# A nanobody against the BolA-like protein IbaG/YrbA

The target is the acid stress-induced BolA-like protein IbaG/YrbA from Permianibacter, or possibly one domain of it.

Target sequence: MAISVEALQQRVQQAFPGDSVNATGDGYHFQLTVVSERFDGLRTVQRQQKVYAIVNDWIANGELHALTMKTLTPSEAAS

The site combines a helical surface, an exposed strand and the loop leading into that strand. The binder is a 123-residue nanobody, numbered sequentially rather than by an antibody scheme.

Starting design: QVQLQESGGGLVQAGGSLRLTCALSERDSSIHILGWFRQPPGKEREFVASLTLSSGTTHYTDSVKGRFTISRDNAENTLYLQMNSLKTEDTAVYYCAAFLWRPGDEAELKFYWGQGTQVTVSS

Initially, the nanobody's CDR3 pairs backbone to backbone with target His65, Leu67 and Met69, and rests against the helix bearing Gln48, Gln49 and Tyr52. CDR1, CDR2 and framework residues meet the target from Ile59 to Gly62. All structures and effects on binding described here come from computation, not experiment.

## The helical face and the strand

Trial 1 makes the substitution H32R in CDR1, where histidine only grazes target Tyr52. The prediction is probably no real difference in affinity. Arginine also just brushes the ring, so its extra length seems to add little here. The starting design remains the running best.

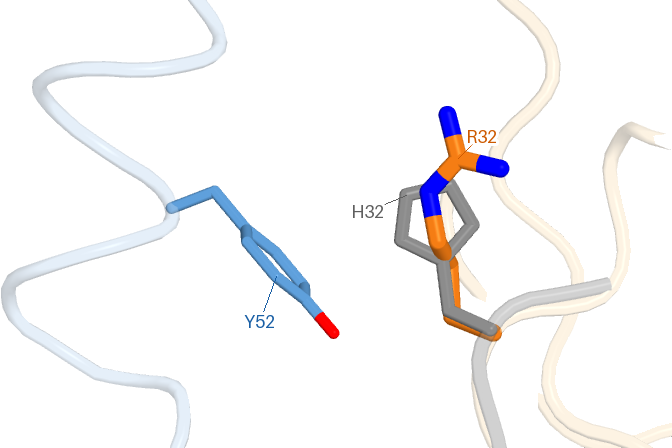
H32R beside target Tyr52, with the old side chain gray, the new one orange and target residues blue. The close-ups each come from a single predicted structure, whose polar contacts are dashed; the description keeps to bonds found in a majority of the models.

Trial 2 tests F99V/A107N in CDR3. Binder Phe99 rests on target Ile59, while Ala107 touches target Gln48 and forms a backbone hydrogen bond with Met69. This variant may well bind far less tightly than the running best, according to the model. No reliable bound arrangement emerges. Valine may leave a cavity, or asparagine may crowd the strand pairing, but the two cannot be separated.

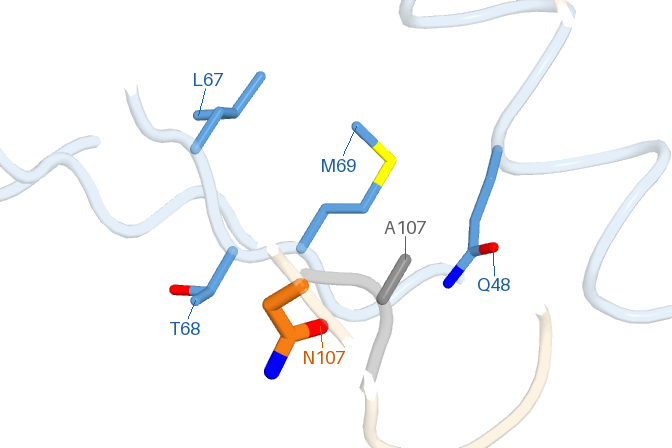
A107N with target Gln48, Leu67, Thr68 and Met69.

Trial 3, H32M/E106Y, replaces the histidine near target Tyr52 and a CDR3 glutamate lying across target Thr68 and Lys70. Predicted binding probably persists unchanged, and neither substitution is kept. Methionine settles against Tyr52, and tyrosine covers the same residues as glutamate did. A negative charge near Lys70 therefore seems dispensable.

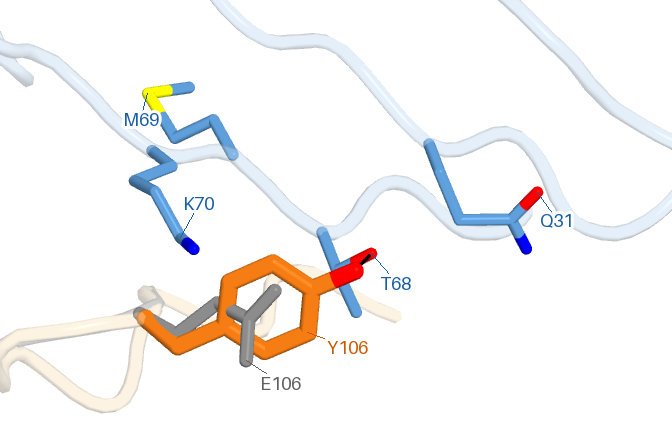
E106Y with target Gln31, Thr68, Met69 and Lys70.

## CDR1 beside target Ile59

Trial 4 introduces I33V, shortening a side chain that contacts target Ile59 and Ala60. The computed result is probably a gain in affinity, and the variant becomes the running best. Valine retains only Ile59, while binder Leu109 and Phe111 lose side-chain contact with target Leu67 and Ile59, respectively. These losses do not explain the gain, though removing a methyl group might ease a tight fit.

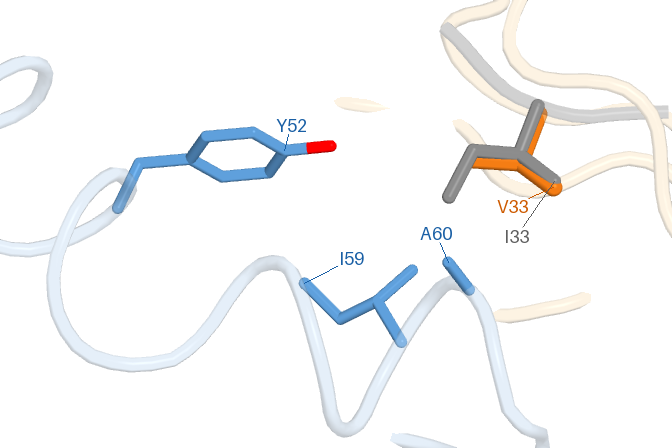
I33V with target Tyr52, Ile59 and Ala60.

Trial 5, V33G, removes the side chain that now touches target Ile59. The modelled variant may well bind far less tightly than the running best. It cannot be placed on the target with confidence. Glycine offers no nonpolar side chain and makes the backbone more flexible, either of which could unsettle CDR1.

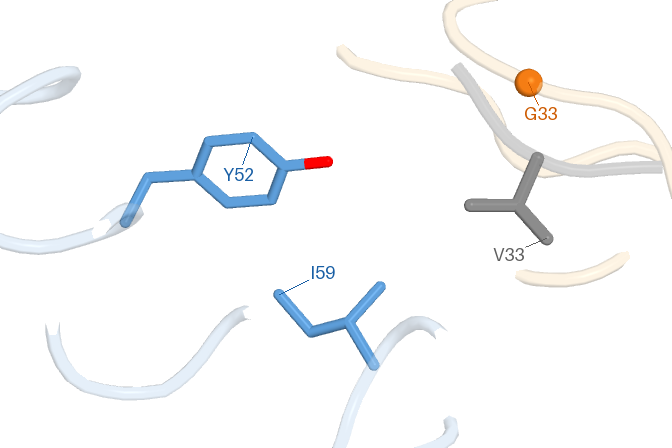
V33G with target Tyr52 and Ile59.

Trial 6, V33M, puts a longer, unbranched side chain in place of the same valine against target Ile59. Predicted binding probably deteriorates sharply, again without a dependable model of the complex. Together, the variants suggest a space suited to a compact, branched residue. Val33 stays.

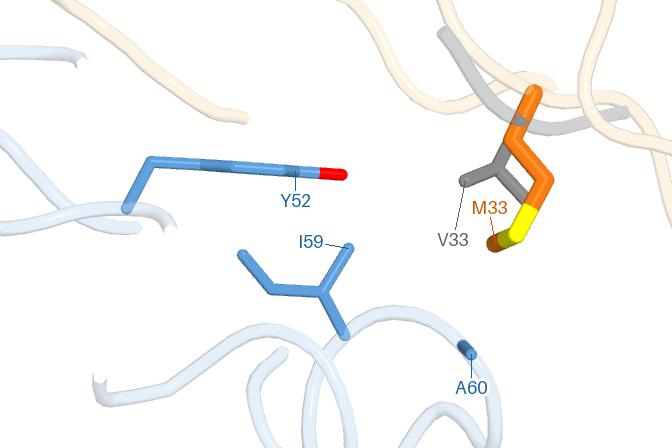
V33M with target Tyr52, Ile59 and Ala60.

## Around target Gln48 and Thr68

Trial 7 combines H32R/W101F. Binder His32 lies at the edge of target Tyr52, and Trp101 spreads over target Gln48, Gln49 and Tyr52. The prediction is a probable gain in affinity, and both substitutions enter the running best. Phenylalanine covers the same helix residues, and arginine now leans on Tyr52. Binder Pro103 reaches target Val45, and Leu109 regains target Leu67. The smaller ring may let CDR3 seat more closely. H32R made little difference earlier, but W101F is never tested alone, so the credit belongs to the pair.

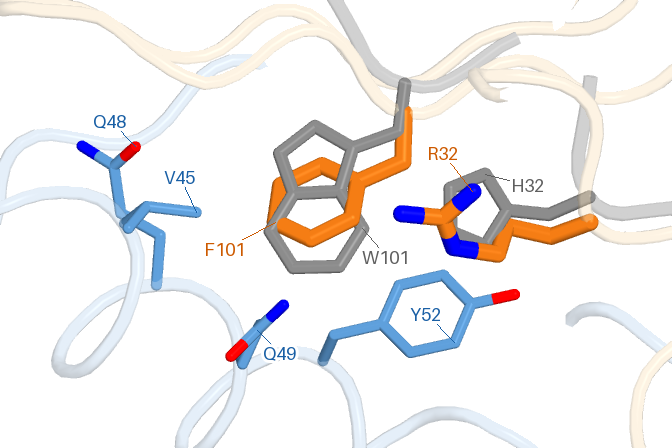
H32R/W101F with target Val45, Gln48, Gln49 and Tyr52.

Trial 8 tests F99I/A107Q. Binder Phe99 now touches target Tyr52 as well as Ile59, and Ala107 still sits against target Gln48 while bonding to the Met69 backbone. In the model, this variant may well bind far less tightly than the running best. No convincing complex is obtained. As in trial 2, a ring is lost and a small residue enlarged, and either change could be responsible.

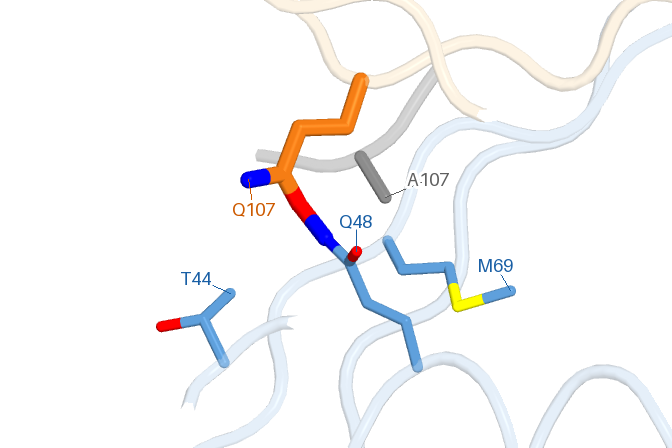
A107Q with target Thr44, Gln48 and Met69.

Trial 9, E106S, shortens the glutamate spanning target Thr68 and Lys70. Binding is predicted to weaken, so Glu106 stays. Serine scarcely reaches Thr68, and binder Leu109 loses its side-chain contact with target Leu67. New contacts elsewhere, including binder Glu108 with target His29, evidently do not compensate. Since tyrosine was tolerated in trial 3, reach probably matters more than charge at position 106.

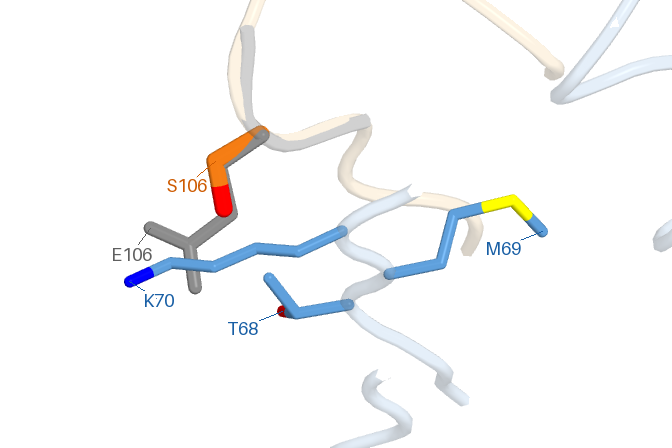
E106S with target Thr68, Met69 and Lys70.

Trial 10 makes F101H/P103E. Binder Phe101 covers target Gln48, Gln49 and Tyr52, and Pro103 rests on target Val45. The computed outcome is probably a large loss in affinity. Histidine gains a hydrogen bond to Gln48 but leaves Gln49 and Tyr52, while glutamate stays on Val45. Reduced aromatic packing, a charge beside a nonpolar residue and the loss of proline's rigidity are all plausible causes.

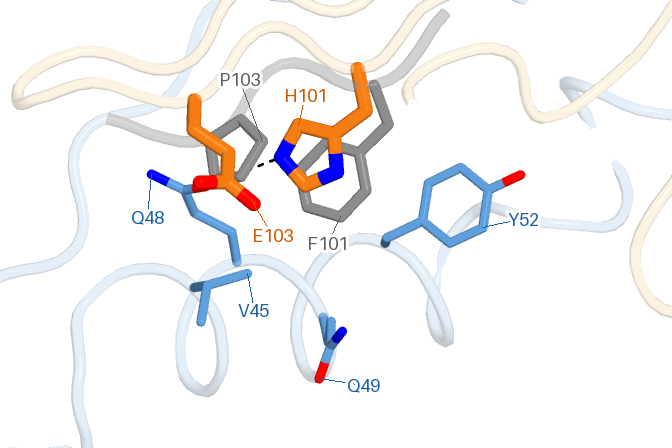
F101H/P103E with target Val45, Gln48, Gln49 and Tyr52.

## From target Ala60 to His65

Trial 11, F111W, enlarges a CDR3 residue that lies against target His65 and hydrogen-bonds to its backbone. Taken alone, this substitution may well give much tighter predicted binding, and the variant becomes the running best. Tryptophan preserves both interactions and adds a hydrogen bond to the backbone of target Leu64, although binder Phe37 loses contact with His65. The indole NH, a donor that phenylalanine lacks, is the likely source of the gain.

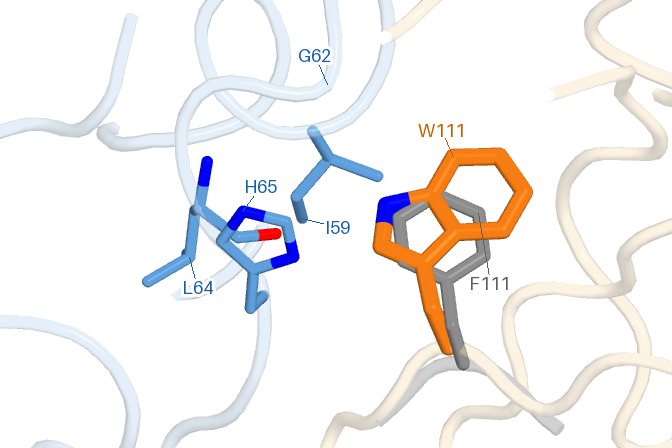
F111W with target Ile59, Gly62, Leu64 and His65.

Trial 12, S50H, replaces the CDR2 serine that hydrogen-bonds to the backbone of target Ala60. Modelled binding probably deteriorates severely. Histidine finds no consistent partner on the target. Binder Phe47 loses target Gly62, Arg32 loses target Tyr52, and the Trp111 bond to target Leu64 disappears. Although other contacts form, the spread of these losses suggests that the bulky ring shifts the whole nanobody.

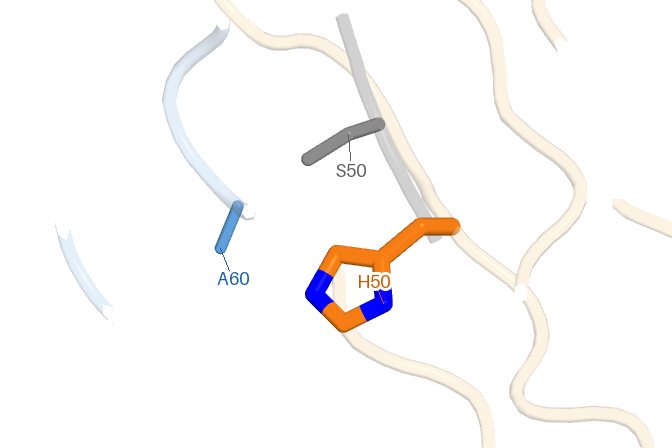
S50H beside target Ala60.

## Across the helix and along the strand

Trial 13, R32H/F101W, restores two starting residues in the presence of Trp111. Binder Arg32 currently touches target Tyr52, and Phe101 covers target Gln48, Gln49 and Tyr52. The prediction is probably a loss in affinity. Histidine keeps Tyr52, and tryptophan adds a contact with target Val45 and a hydrogen bond to Gln48. However, binder Leu109 no longer nestles against target Leu67, and Trp111 loses its bond to target Leu64. A fuller fit on the helix may thus compromise the fit along the strand.

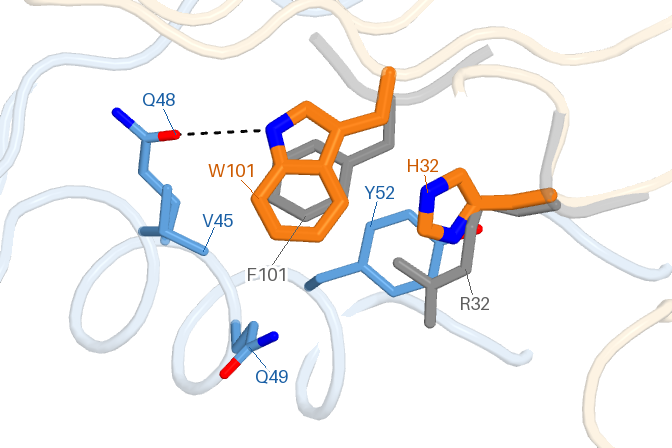
R32H/F101W with target Val45, Gln48, Gln49 and Tyr52.

Trial 14, G104M, adds a side chain to a CDR3 residue whose backbone hydrogen-bonds to target Gln48. This variant may well bind less tightly than the running best, by the model's estimate. The bond survives, and binder Glu106 trades its contact with target Thr68 for a salt bridge to Lys70. Methionine makes no new contact itself and may strain a bend that glycine adopts easily.

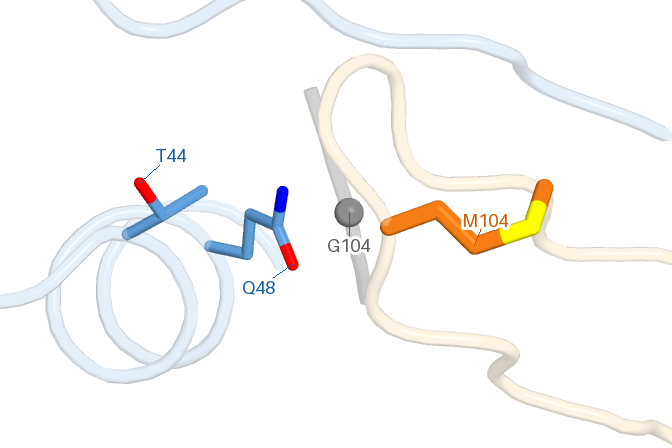
G104M with target Thr44 and Gln48.

Trial 15 tests S50E/E108Q. Binder Ser50 bonds to the target Ala60 backbone, whereas Glu108 only skims target Leu67 and Thr68. Predicted binding probably deteriorates greatly, and the bound position becomes uncertain. Given trial 12, the larger, charged residue at position 50 is the stronger suspect, but E108Q cannot be excluded.

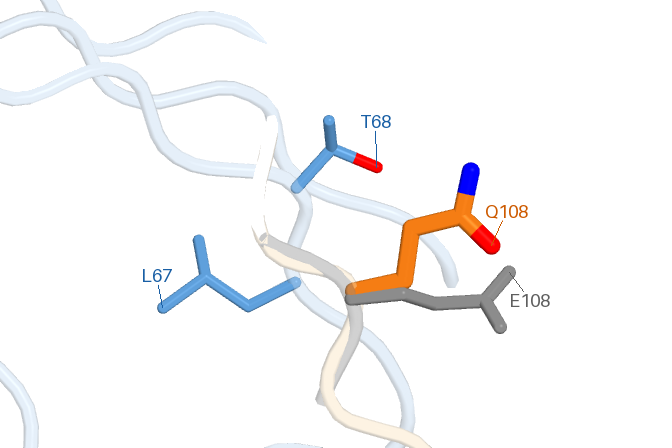
E108Q with target Leu67 and Thr68.

Trial 16, R32I/K110Y, changes the arginine on target Tyr52 and a CDR3 lysine on target Ala66. The computed result is probably no real difference in affinity, so the running best stands. Each new residue keeps its predecessor's partner. Binder Phe101 gains target Val45, while Phe99 loses target Tyr52. Neither substituted position appears to need a positive charge.

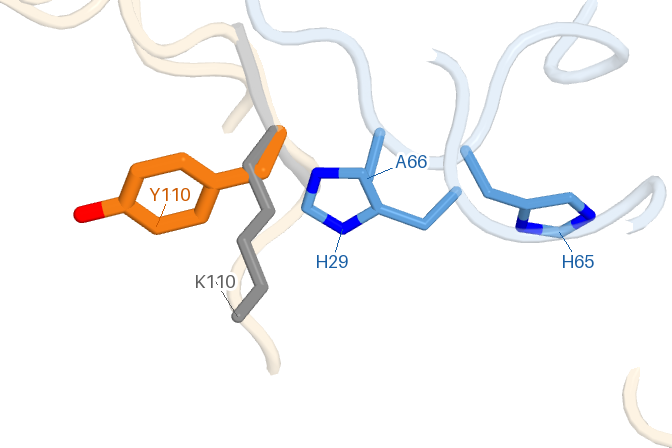
K110Y with target His29, His65 and Ala66.

## What the target wants from a binder

The best design overall comes from trial 11 and carries H32R/I33V/W101F/F111W. It is predicted to bind far better than the starting design, with a confidently modelled interface.

Final design: QVQLQESGGGLVQAGGSLRLTCALSERDSSIRVLGWFRQPPGKEREFVASLTLSSGTTHYTDSVKGRFTISRDNAENTLYLQMNSLKTEDTAVYYCAAFLFRPGDEAELKWYWGQGTQVTVSS

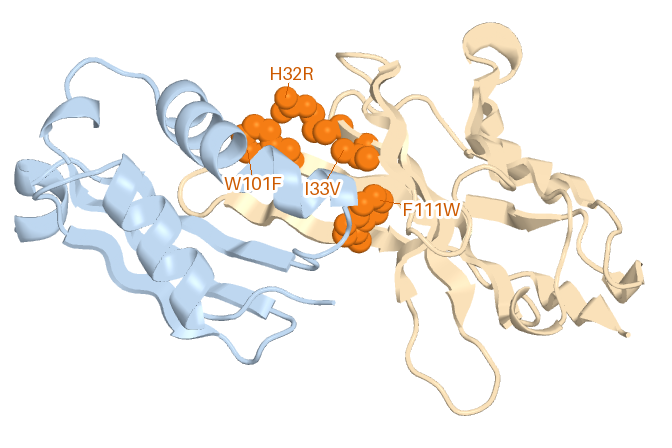
The final complex, with the target pale blue, the binder pale orange and side chains that differ from the start as orange spheres.

The predictions favor a CDR3 that pairs with target His65, Leu67 and Met69 through binder positions 111, 109 and 107. Tryptophan suits position 111, where it also bonds to the target Leu64 backbone, and Leu109 supplies nonpolar packing against target Tyr52, Leu67 and Met69. Position 106 seems to need enough length to cover target Thr68 and Lys70.

On the helical face, the favored arrangement has binder Phe101, accompanied by Arg32, over target Gln48, Gln49 and Tyr52. Near target Ile59 and Ala60, the predictions prefer a compact valine at binder position 33 and a small hydrogen-bonding serine at 50. Positions 32 and 110 appear more permissive.

The models argue against glycine or methionine at binder position 33, bulk at 50, serine at 106 and methionine at 104. Phe99, Pro103 and Ala107 are best retained, although they are tested only in paired substitutions. Added contacts on the helix are not favored when they come at the expense of those along the strand and its adjoining loop.